# Reshaping a minibinder for an aphid fibroblast growth factor

The target surface in this design is a patch of strands and loops on a fibroblast growth factor from Aphidinae, a group of aphids. The strands offer leucine, isoleucine and tyrosine side chains, and the surrounding loops add charges of both signs. Across them lies a three-helix minibinder of 74 residues.

Target sequence: MDQQEEKIQTCNGAASNHLLSNVHVSYGHSSQKNQKPVIIDKRAIKHYGRRMKLNCRHGYNILILQNGTVSSSDDDIDSHCIMEFTSISPGHVRIKGVEANLFLAMNKDGLLYGEADPNNNSTIFIEQPEGPYSAYLSLKYQRKKWYVAIKKNGKIKLGPTTKRGQHATHFLTIIV

Starting binder: GLDEAVRRFLDAYREQERAVRAGTMTRESLQELRRLLHEVADAASDSPDEIAIVRFLVQAYNELLRELAYSLAQ

This is the structural model for those sequences.
């Protein structure tokens, strides 16, 4: 009780991430199932505009490891899953693994890798909305329609085997 | 529909908040909560309001992960 109320009481604007949790739990004391306005706090969204995790529709996060390997994991607390997005132009982004300090990139074989040179065009992706999901099309290989994707078993899906609309290409961007 | 998916997510979310505080959170229960989050995303239309609901629930999930990581570091 006190911890739940304390989170609501101590969660001011700066701690808006806890505000959603506090609202739901404290509203558990008040049975707040009427409306999502209790759930939605626009302040929390404003605080997380740059860093996020790419959680695929199959439940895995993209990881960029220090050695340049791109893999995936269902371990949500691994710091290698934290990405920083940089907008280059409307719909065009670079995605940097913060821990590894390497950019997500795709090579000529459609393999994802970590690229140290941010100016390498292999690091540019076109962000395409798929309802509440996003898909990431390689700019360099856009005519081939190669997407960032994770298979249902958690392995990275090679670009040549990807197709727009496949669930493997759909990601939620979880803002950290 | 979306309202039903949201309700299922919120019920599980509240249970997991209690589990984090009690030290009984499991990897499987966290994965189930994430699955329910994807059910909300799957039920949402392209409308900005429904997409905003998904984003907000994604934020709630991430906040729970942050609290779990803090608890494990203690």

Each round tests one replacement in the best design so far, called the reference. All structures and outcomes here are computed rather than measured, so every verdict on binding is a prediction from a modeled interface.

## Round 1: E63Q

Binder E63, on helix 3, rests against target H18. Removing its charge with E63Q probably makes no difference to predicted binding. The binder repositions and the glutamine only brushes target N22, suggesting that the charge contributes little. The reference keeps E63.

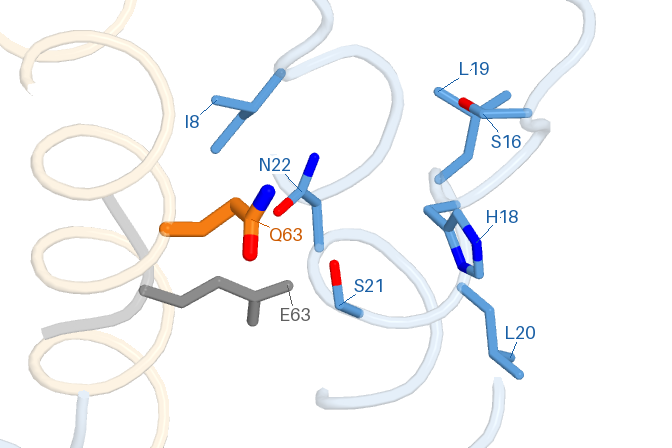
E63Q, with the old side chain in gray, the new one in orange, and target residues including H18, L19 and N22 in blue. Each close-up shows one of several predicted models, with close polar atoms joined by dashes; a bond that most other predictions lack is treated as absent in the text.

## Round 2: I53T

I53T puts a small polar residue on helix 3, where the isoleucine grazes target I40. The variant is expected to bind about as well as the reference. The binder moves and threonine finds no lasting partner, so the original contact seems dispensable. I53 stays.

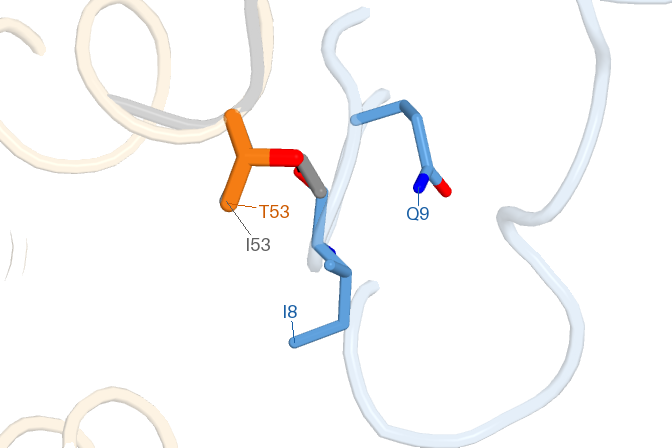
I53T near target I8 and Q9, with the old binder overlaid on the new pose.

## Round 3: D46N

Binder D46 sits in a loop, just within reach of target G131. Introduced into the reference, D46N produces no net change in predicted binding. Despite an altered pose, asparagine makes the same faint contact, which apparently needs no charge. The starting design remains the reference.

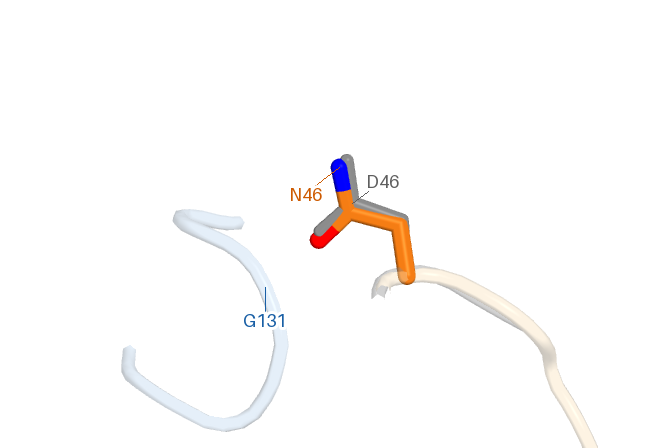
D46N beside target G131, with the old binder overlaid on the new pose.

## Round 4: V58M

On helix 3, binder V58 leans on target I174. Lengthening it with V58M is predicted to improve binding. Methionine reaches both L172 and I174 of the target, and as the binder resettles, its N62 meets target V176. The longer, flexible side chain likely covers this hydrophobic strand more fully than valine can. V58M joins the reference.

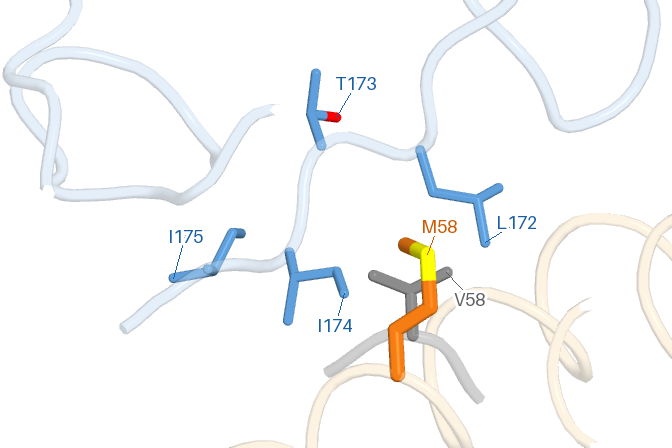
V58M alongside target L172, T173, I174 and I175.

## Round 5: E17L

E17L swaps an acid for a hydrophobic residue on helix 1, at a position with no persistent hold on the target. The variant is expected to bind less tightly than the reference. The pose changes, but leucine finds no partner either, so the contacts do not explain the loss. E17 stays.

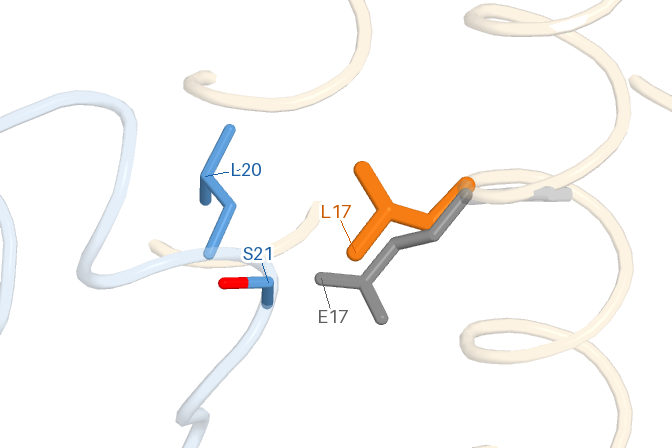
E17L near target L20 and S21, with the old binder overlaid on the new pose.

## Round 6: R21S

Binder R21, also on helix 1, has no regular partner on the target. Shortening it with R21S produces a large gain in predicted binding.

Serine does not engage the target either, but the binder sits differently. Its Q31 now hydrogen bonds to the backbone of target D74 instead of the side chain, and its L65 reaches target I77. Removing a long, charged side chain may allow a better fit elsewhere, though these changes hardly explain so large an effect. R21S is carried forward.

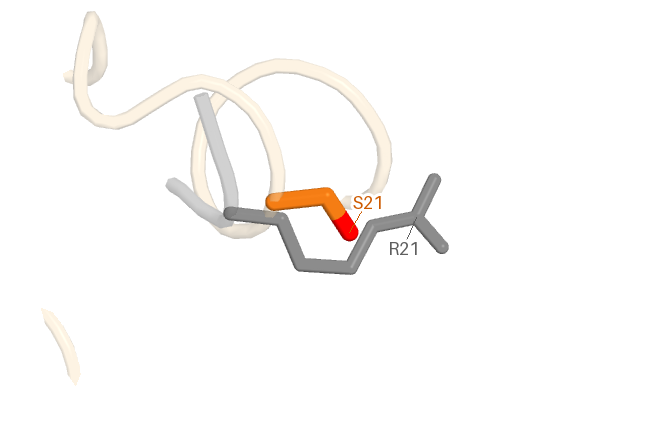
R21S, with the old binder overlaid on the new pose and no target residue near enough to draw.

## Round 7: R14A

Another helix 1 arginine, R14, skims target L19. Trimming it with R14A is predicted to leave binding about the same. Alanine loses that touch, and in the adjusted pose binder L65 leaves target I77. Neither contact appears decisive, and the reference keeps R14.

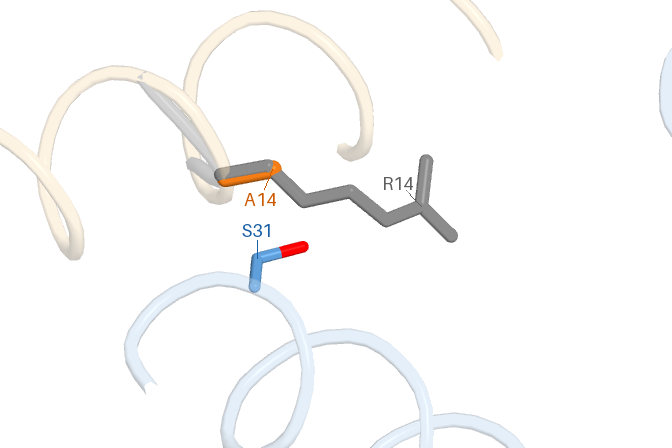
R14A near target S31, with the old binder overlaid on the new pose.

## Round 8: Q31R

Q31R adds a positive charge on helix 2, where the glutamine hydrogen bonds to the backbone of target D74. As modeled, this variant should bind less tightly than the reference.

Arginine lies against D74 and forms a salt bridge with it, but the backbone bond disappears, the binder moves, and its L65 parts from target I77. Pairing charges means stripping water from both, so the bridge may not repay what is given up. Q31 stays.

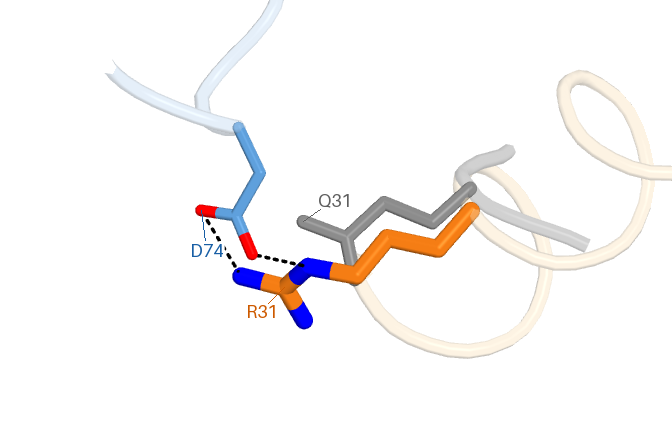
Q31R beside target D74, with the old binder overlaid on the new pose.

## Round 9: L10M

Binder L10, on helix 1, nestles against target L19 and L20. Introduced into the reference, L10M produces no net change in modeled binding. Methionine holds neither leucine consistently, which suggests that this hydrophobic contact bears little load. The replacement is set aside.

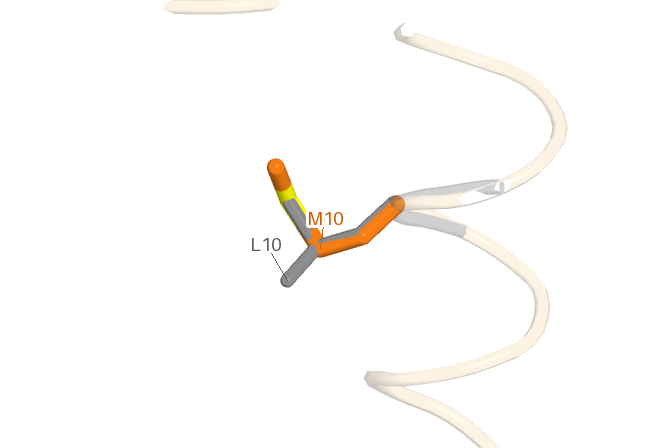
L10M, with the old binder overlaid on the new pose and no target residue within drawing range.

## Round 10: L37I

On helix 2, binder L37 presses against target L172. L37I, which moves the side chain's branch closer to the backbone, is predicted to impair binding.

Isoleucine only just reaches L172. As the binder adjusts, its R34 gains contact with target N55 while its L65 loses target I77. Leucine and isoleucine are the same size and similarly hydrophobic, so shape is the likely cause. L37 stays.

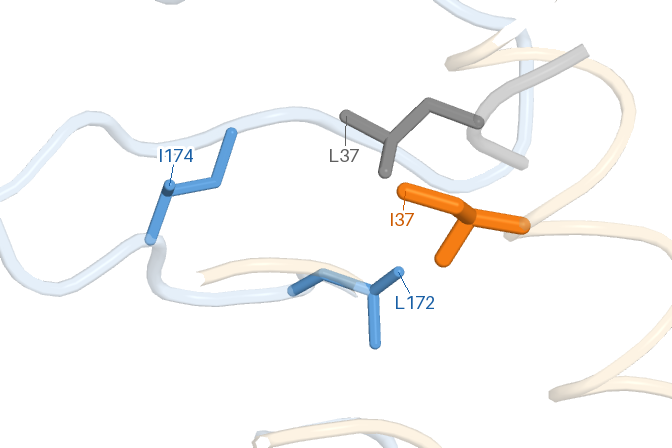
L37I facing target L172 and I174.

## Round 11: R34H

Binder R34, on helix 2, hydrogen bonds to the backbones of target G59 and D74 and lies against target D76 in a salt bridge. The R34H variant is expected to bind far less tightly than the reference.

The variant cannot be placed reliably on the target, so its contacts are unknown. Histidine is shorter and usually uncharged, and presumably cannot span the partners that arginine ties together. The reference keeps R34.

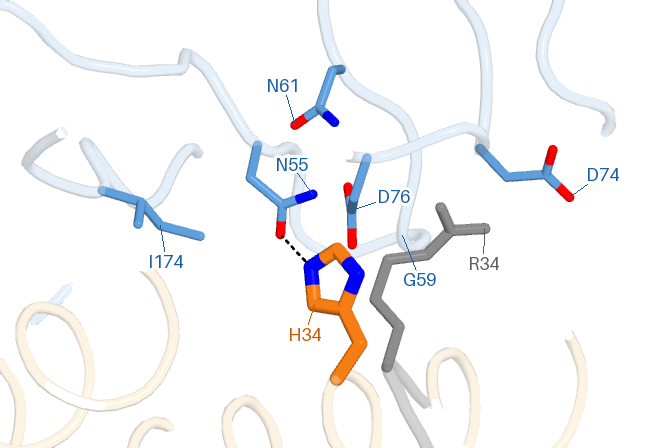
R34H among target residues including G59, D74 and D76.

## Round 12: N62G

Binder N62, on helix 3, hydrogen bonds to the backbone of target I175 and touches target V176. Removing its side chain with N62G produces a gain in predicted binding.

Glycine makes only glancing contact with target I174, I175 and V176. The binder resettles, however: the backbones of its V20 and G23 hydrogen bond to target T10, and V20 also rests against that threonine. Glycine usually costs a helix some stability, but here the room it frees may permit a better overall fit. N62G joins the reference.

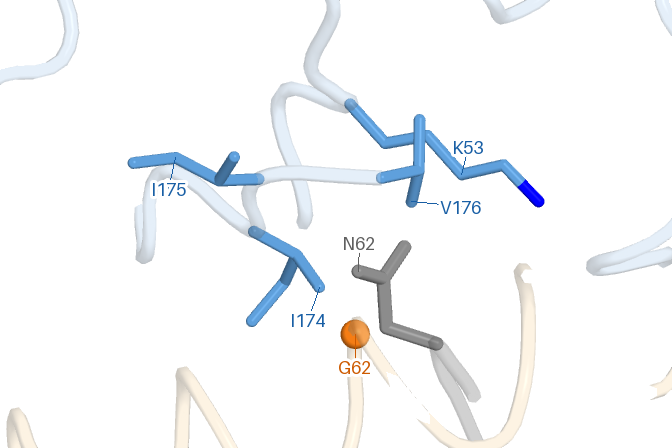
N62G near target K53, I174, I175 and V176.

## Round 13: I51V

Binder I51, on helix 3, covers target G131 and P132. Removing one carbon with I51V probably makes no difference to computed binding.

Valine retains only P132. In the new pose, binder V20 and M25 lose their packing against target T10 and I8, respectively, and binder G23 loses its bond to T10. These contacts seem to matter little. I51 stays.

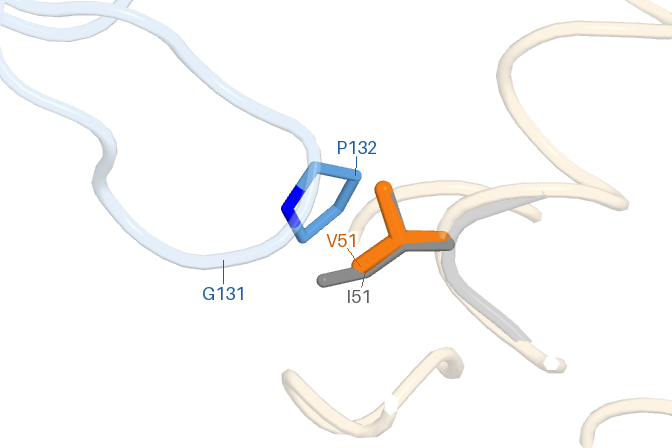
I51V beside target G131 and P132, with the old binder overlaid on the new pose.

## Round 14: Q31R

Q31R returns, now in a reference carrying G62, where the glutamine still bonds to the backbone of target D74. The variant is expected to bind about as well as this reference.

Arginine again meets D74 in a salt bridge, while binder V20 loses its packing against target T10. Unlike in round 8, the pose holds, which may be why there is no penalty. The bridge brings no net benefit in either setting, and Q31 stays.

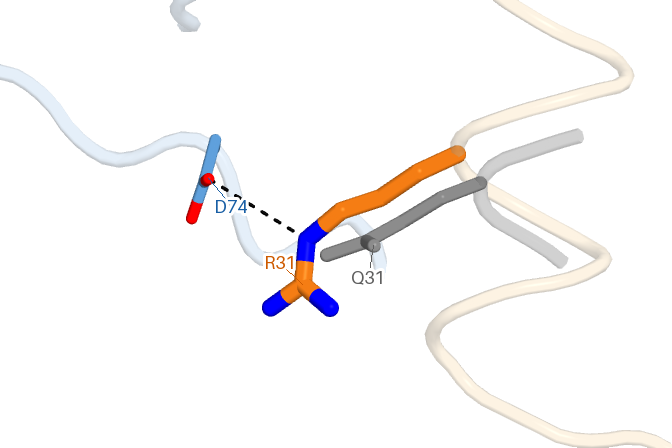
Q31R next to target D74.

## Round 15: R66Q

Binder R66, on helix 3, hydrogen bonds to the backbones of target I175 and V176 and lies along V176. Introduced into the reference, R66Q produces no net change in expected binding.

Glutamine keeps the V176 packing without the hydrogen bonds. The binder also moves, releasing target T10 from its V20 and G23. That this costs so little casts doubt on T10 as the source of the gain in round 12. The reference keeps R66.

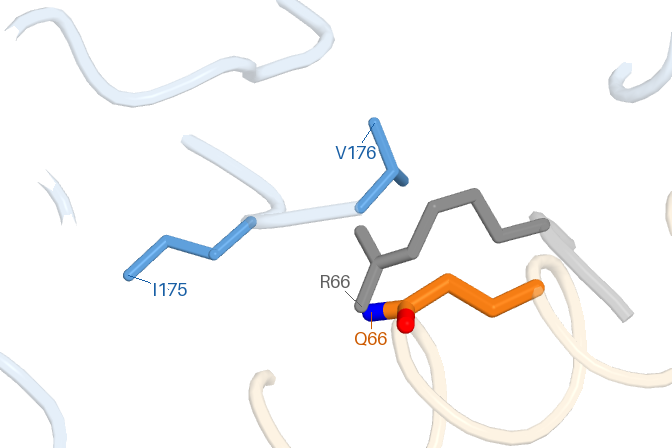
R66Q beside target I175 and V176.

## The design with R21S, V58M and N62G

The best design carries these three replacements and is predicted to bind far better than the start, with a confidently modeled interface.

Final binder: GLDEAVRRFLDAYREQERAVSAGTMTRESLQELRRLLHEVADAASDSPDEIAIVRFLMQAYGELLRELAYSLAQ

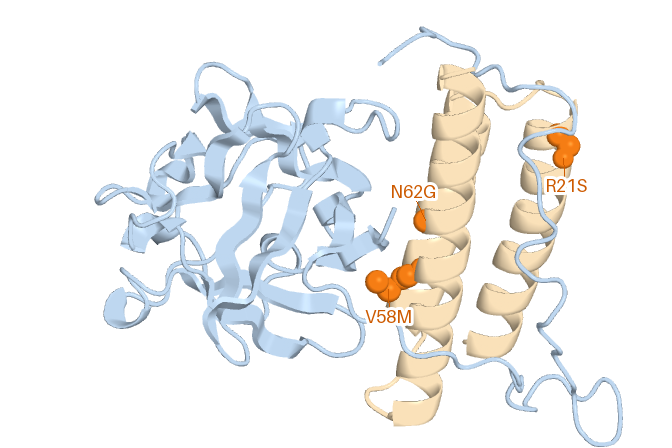
The final complex, with the target in pale blue, the binder in pale orange, and side chains that differ from the start as orange spheres.

## What this target wants from a binder

The predictions favor well-fitted hydrophobic side chains over target L172 and I174: leucine rather than isoleucine at binder position 37, and methionine rather than valine at 58. Beside that patch they strongly favor arginine over histidine at binder position 34, linking target D76 to the backbones of G59 and D74. Binder H38 and D42 engage target R57 and Y133, and binder Y61 spans target D76 and I174, though no round tests these three.

Small residues are favored at binder positions 21 and 62, where serine and glycine seem to help indirectly. Binder positions 10, 14, 46, 51, 53, 63 and 66 each tolerate the one replacement tried.

The predictions argue against shortening binder R34, moving the branch of L37, or putting leucine at position 17. They also favor leaving binder Q31 alone, since its backbone hydrogen bond serves at least as well as a salt bridge to target D74.